Scientist: A leucine in one of the target's strands lies among other nonpolar side chains, with arginines nearby. The target is a CpXC domain-containing protein from Bacteroidia, possibly just one domain of it.

Its sequence is: MYSNFICPKCRNALNVDRHVVFIVEKAEGTRGLLLMSAELGDYSIRNNPQIEIEEGERLEFYCPLCQTRLNVHYHPNLVRVLMVDEQDVESQVLFSRIVGQKSTYLIRDGKVEPFGFESSAYLDALM

The starting minibinder is: NKPLEEMTAEELFDQARKYGARAGMGEVAEEVVERYANDPTPATKRLLIGVIRFLQSEWAKMQ

How does the binder meet that leucine, L33?

Colleague: Binder M25, V28 and F54 all rest against it, while binder L47 sits on neighbouring nonpolar residues. Structures and outcomes here are all computed, so each verdict reflects a model's view of the interface and not a measurement.

Scientist: What happens with M25F and E31Q in the binder?

Colleague: The pair is predicted to weaken binding greatly. In the binder's loop, F25 keeps target G32 and N48 but loses L33. On helix 2, Q31 escapes the like charge of target D17 but gives up a salt bridge to target R46. Either loss could matter.

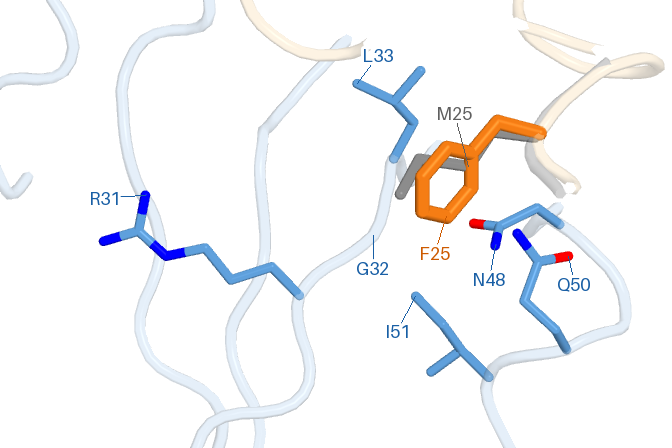
M25F near target G32, L33 and N48, with the old side chain gray, the new one orange and target residues blue. Dashes in these pictures mark polar contacts in a single prediction; the text counts only contacts that most of the models share.

Scientist: And R46Y with V51I, on helix 3?

Colleague: This variant is predicted to bind more weakly than the start. Binder I51 fits more closely against target L33, but Y46 only grazes target N12 and L65, whereas the arginine hydrogen-bonds to N12. The added packing may not repay that loss.

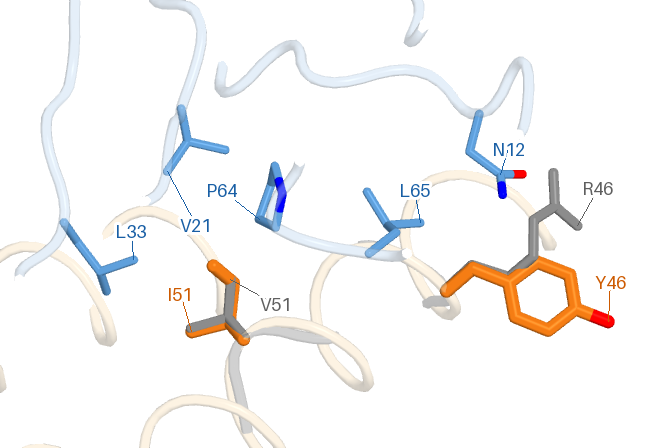
V51I and R46Y beside target N12, L33, P64 and L65.

Scientist: What about L47V with F54A?

Colleague: Predicted binding falls sharply, and the binder cannot be placed reliably. In the start, L47 touches target L14, V21, P64 and L65, while F54 covers target I23, R31, G32 and L33. Shortening both probably leaves these surfaces poorly filled.

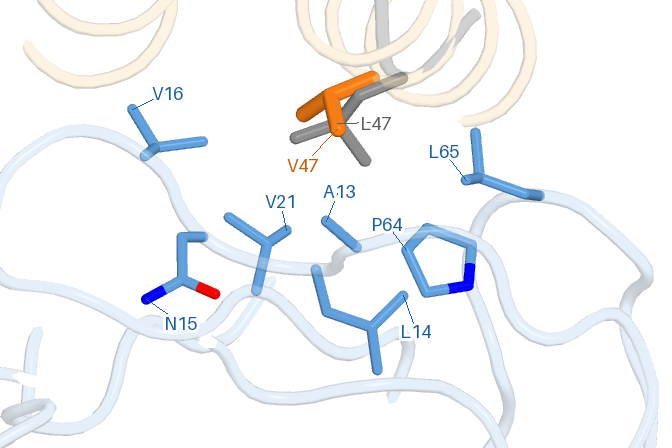
L47V among target L14, V21, P64 and L65.

Scientist: How do V28I and L47K fare?

Colleague: They are predicted to weaken binding severely, leaving no trustworthy arrangement to inspect. Binder V28 originally meets target L33, L35 and N47, and isoleucine adds bulk there. Lysine would bring a charge into the nonpolar surroundings of binder L47, a plausible cost that this step does not isolate.

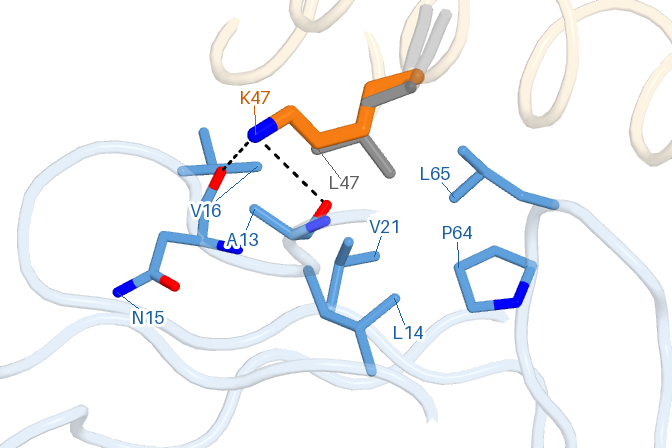
L47K with target L14, V16, V21 and L65.

Scientist: What comes of R35I and Y36F, on helix 2?

Colleague: Together they are predicted to strengthen binding, and both are carried forward in the best design so far. Binder I35 keeps the contact with target V16 and adds H19. F36 also settles on V16, where the tyrosine has no steady partner. Binder T44 joins them, and D39 hydrogen-bonds to the backbone of target D17. Enclosing the nonpolar V16 may outweigh some packing lost at target L33 and L35, though neither substitution can claim the credit alone.

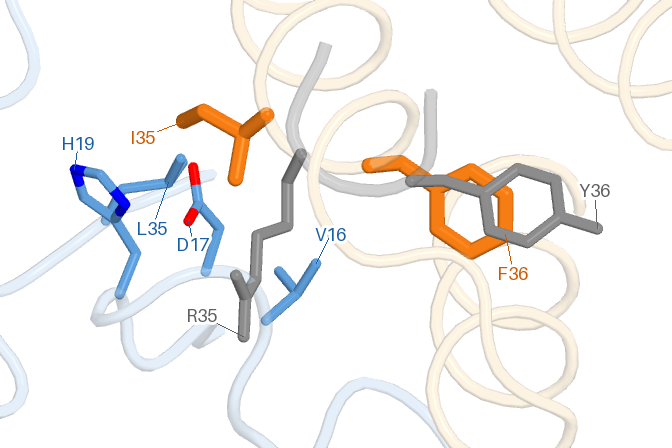
R35I and Y36F near target V16, D17 and H19, with the old binder laid onto the new pose.

Scientist: From there, what do T44I and F54L do?

Colleague: The variant is predicted to bind far more weakly, with no dependable pose. Leucine may not cover the surface around target G32 as a flat ring does, or isoleucine may crowd target V16, which binder T44 already touches.

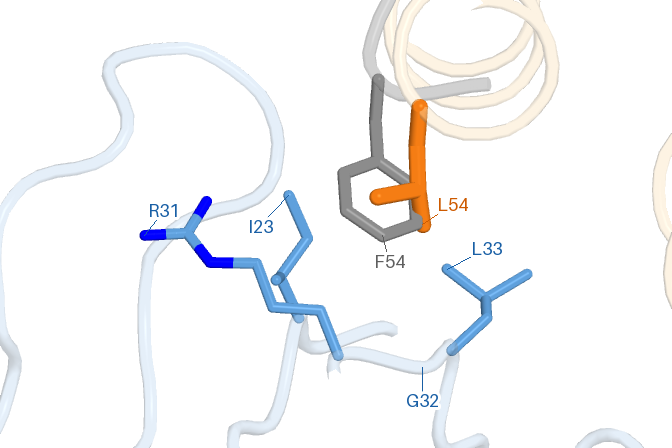
F54L facing target I23, R31, G32 and L33.

Scientist: And G50L with F54W?

Colleague: Much weaker binding is predicted, and the binder's placement is uncertain. Binder G50 lies just within reach of target P64 and L65, so there may be little room for a side chain. Tryptophan stays aromatic but could be too large for the space F54 occupies.

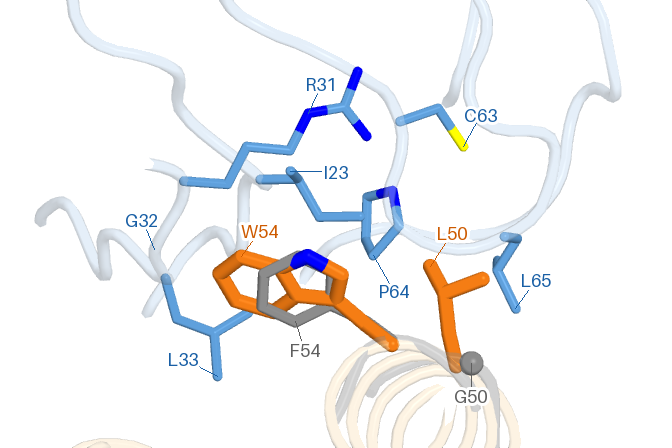
F54W and G50L near target I23, L33, P64 and L65, with the variant laid onto the earlier design's pose.

Scientist: What if L47V comes with L55K?

Colleague: That is predicted to weaken binding greatly. Binder V47 still reaches target L14, V16 and V21, but loses N15, P64 and L65, suggesting that valine is too short to span the patch. K55 brushes target N48 in place of L33. The contact from binder F36 to target V16 also goes, as does the hydrogen bond from binder D39.

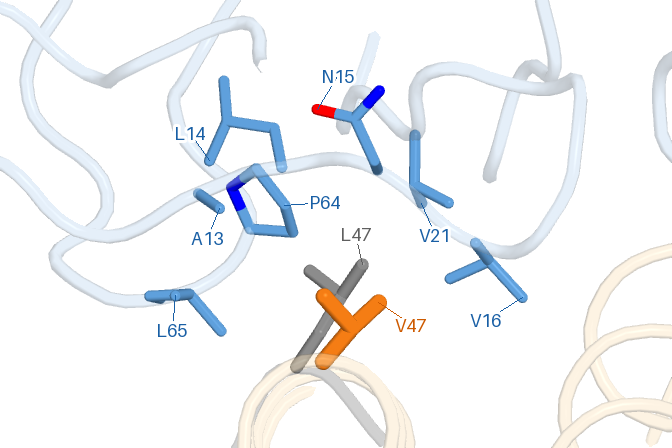
L47V beside target L14, N15, V16, V21, P64 and L65.

Scientist: How about E27F and R46Q?

Colleague: This version is predicted to bind more weakly than the best design so far. Binder position 27, on helix 2, trades target Q50 for P49, and Q46 loses a faint touch on target N12. Such small shifts do not clearly explain the result.

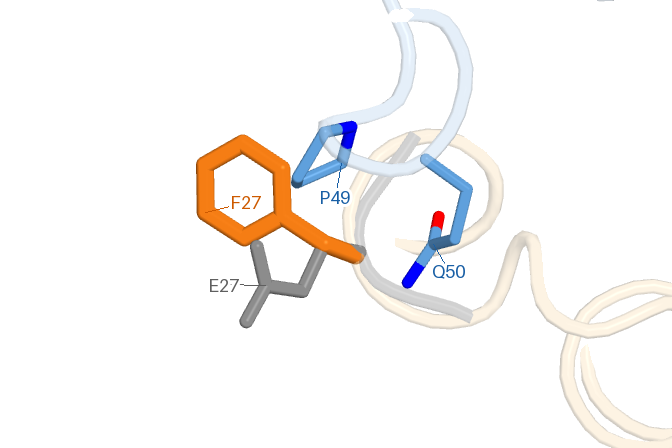
E27F next to target P49 and Q50.

Scientist: And E27R with R46E, at the same positions?

Colleague: A large loss of binding is predicted, without a reliable complex. Binder E27 rests on target Q50, and binder R46 only skims N12 and L65. Reversing both charges might disturb the wider electrostatics or the binder itself, but those contacts cannot tell us.

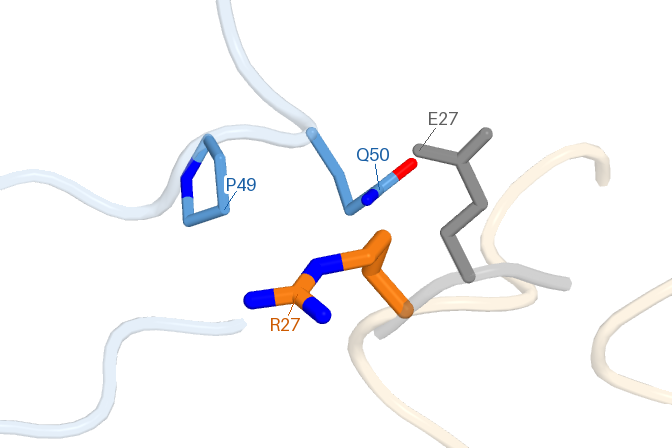
E27R near target P49 and Q50, with the variant laid onto the earlier design's pose.

Scientist: What follows from E27L and F54P?

Colleague: They are predicted to weaken binding drastically, and no convincing pose emerges. Proline removes the ring lying against target I23 and L33 and, lacking a backbone amide hydrogen, may distort helix 3. Any effect of leucine beside target Q50 cannot be separated from that.

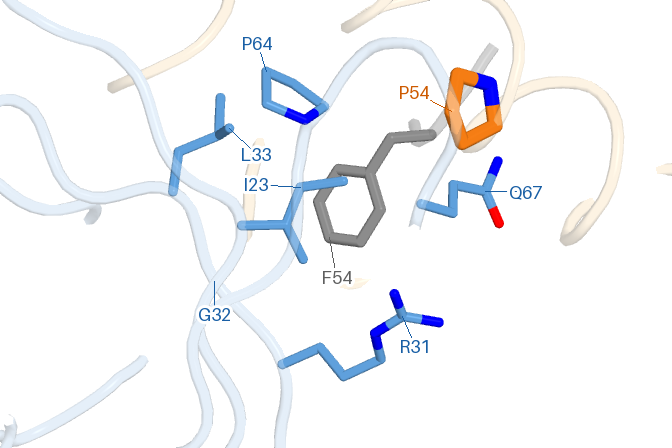
F54P with target I23, R31, G32 and L33.

Scientist: What about I35L with F54V?

Colleague: The design is predicted to bind much more weakly. Binder L35 retains target V16 and H19, whereas V54 keeps only target I23 and loses R31, G32 and L33. That points to the missing ring as the likelier cause.

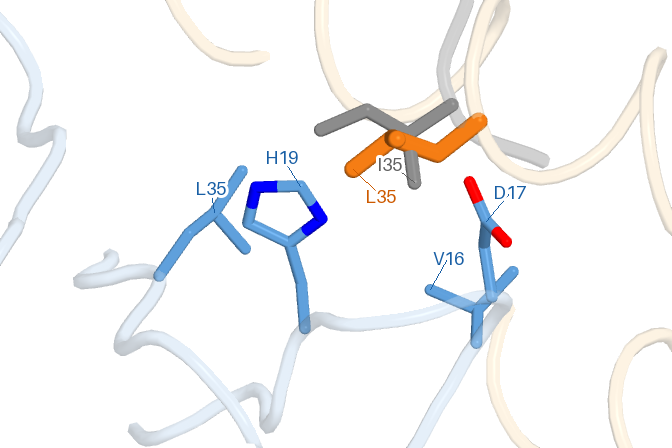
I35L beside target V16, D17 and H19.

Scientist: How do A23L and V28F turn out?

Colleague: This variant is predicted to bind more tightly and becomes the best design so far, with both substitutions kept. Binder V28 by now touches only target L33, while F28 extends across L33, R46, N47 and N48. On helix 1, L23 makes a backbone hydrogen bond to target Q50, and binder M25 also gains contact with Q50. The ring plausibly fills space that valine leaves open, although the gain belongs to the pair.

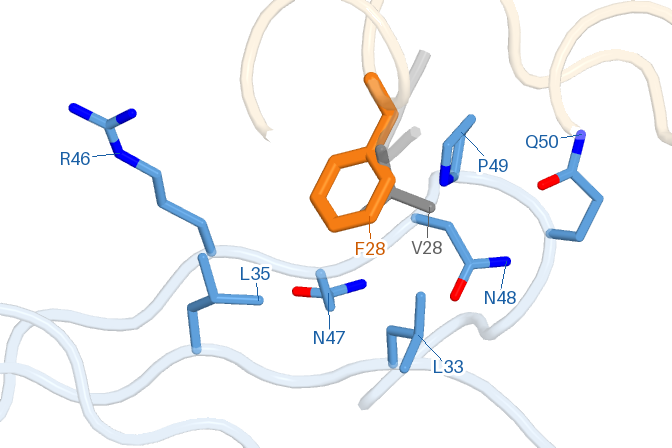
V28F among target L33, R46, N47 and N48.

Scientist: What do A9T and Y19W do on helix 1?

Colleague: Predicted binding stays about the same, so neither is kept. Neither position touches the target steadily before or after, which probably explains the indifference.

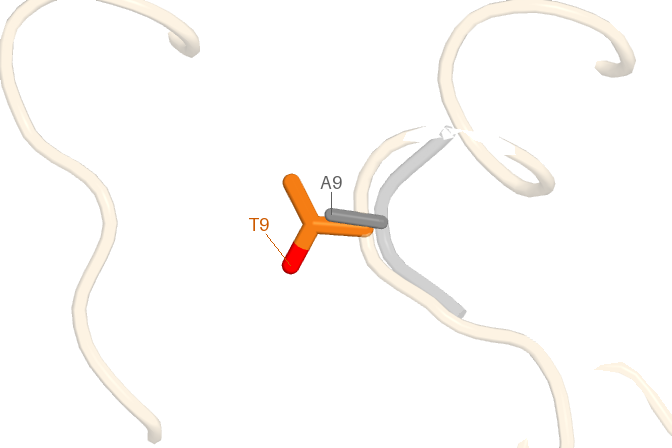
A9T, with no target residue close enough to be drawn.

Scientist: And N1S with I35R?

Colleague: There is no appreciable change in predicted binding, and the best design so far stands. Binder position 1 has no steady target contact. The restored R35 touches target V16 and H19 and forms a salt bridge with D17, which also gains a hydrogen bond from binder N38. Arginine's long carbon stem may do isoleucine's job, so isoleucine does not appear essential here.

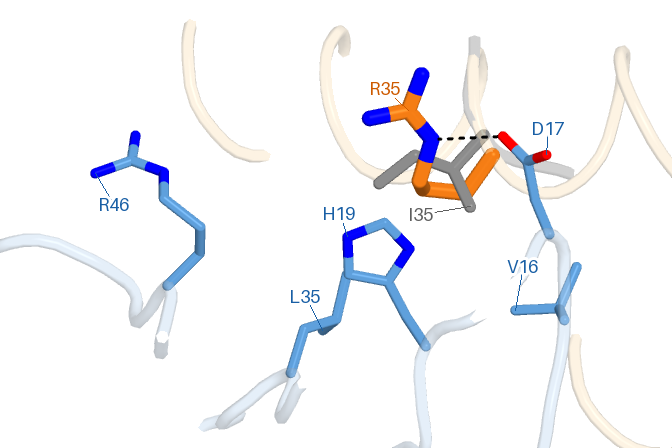
I35R near target V16, D17 and H19.

Scientist: What happens with A43K and L55F, on helix 3?

Colleague: They leave predicted binding essentially level and are not carried forward. Binder K43 and F55 turn glancing contacts with target A13 and L33, respectively, into closer packing, while binder F28 exchanges target R46 for P49. Added contact need not mean a better interface.

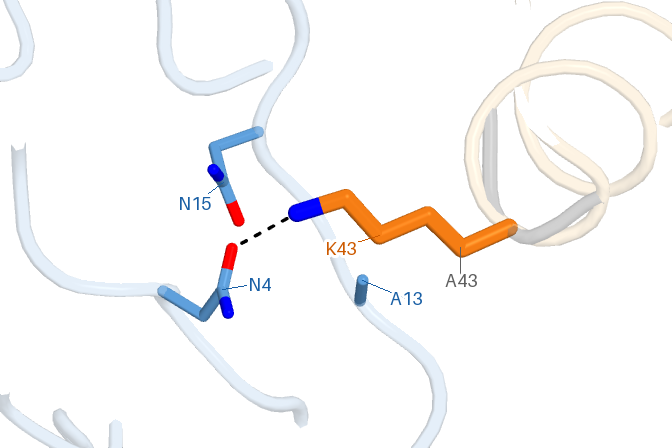
A43K beside target N4, A13 and N15.

Scientist: How about F36R and E58A?

Colleague: Those are predicted to weaken binding greatly. Binder R36 loses the ring's contact with target V16, and A58 gives up a light touch on target R31. Binder D39 also comes off V16, and G24 loses its hydrogen bond to target Q50. Uncovering V16 seems the likelier cause, though E58A may contribute.

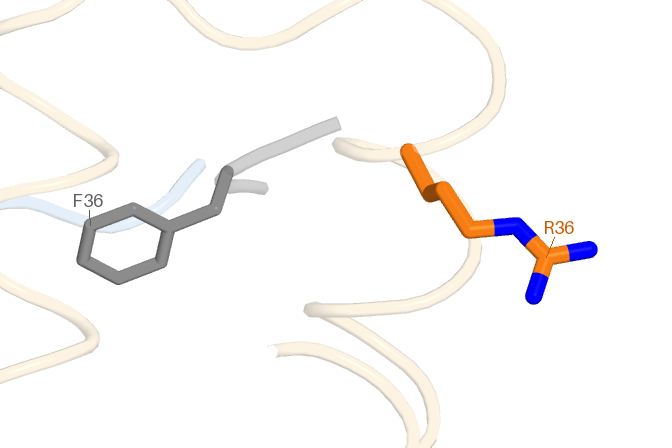
F36R, with the old binder laid onto the new pose and no target residue close enough to be drawn.

Scientist: Which design is best overall?

Colleague: The one carrying A23L, V28F, R35I and Y36F. It is predicted to bind far more tightly than the start, with a confidently modelled interface.

Its sequence is: NKPLEEMTAEELFDQARKYGARLGMGEFAEEVVEIFANDPTPATKRLLIGVIRFLQSEWAKMQ

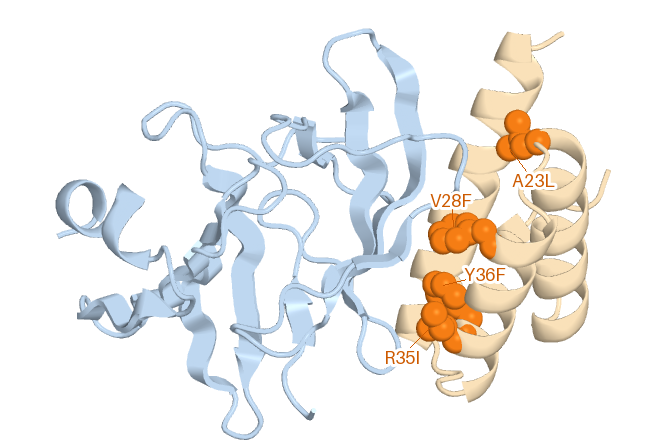
The whole final complex, with the target pale blue, the binder pale orange and side chains that differ from the start as orange spheres.

Scientist: So what does this target want from a binder?

Colleague: The predictions favor nonpolar side chains of well-matched size. On helix 3, they favor L47 spanning target L14, V21, P64 and L65, and F54 lying over target I23, R31, G32 and L33. On helix 2, they favor F28 reaching from target L33 to N48, and F36 against target V16. Binder position 35 accepts isoleucine or arginine beside target V16 and H19. Hydrogen bonds border this packing, from binder D39 to the backbone of target D17, and from the backbone of binder L23 and G24 to target Q50.

Scientist: And what should a design avoid?

Colleague: The predictions disfavor variants that replace binder F54, shorten or charge L47, or put arginine at 36. Those changing binder E27 or R46 also lose ground, for less clear reasons. Because the substitutions come in pairs, each preference is an inference, but the pattern favors keeping L47 and F54 while extending the packing around target V16 and L33.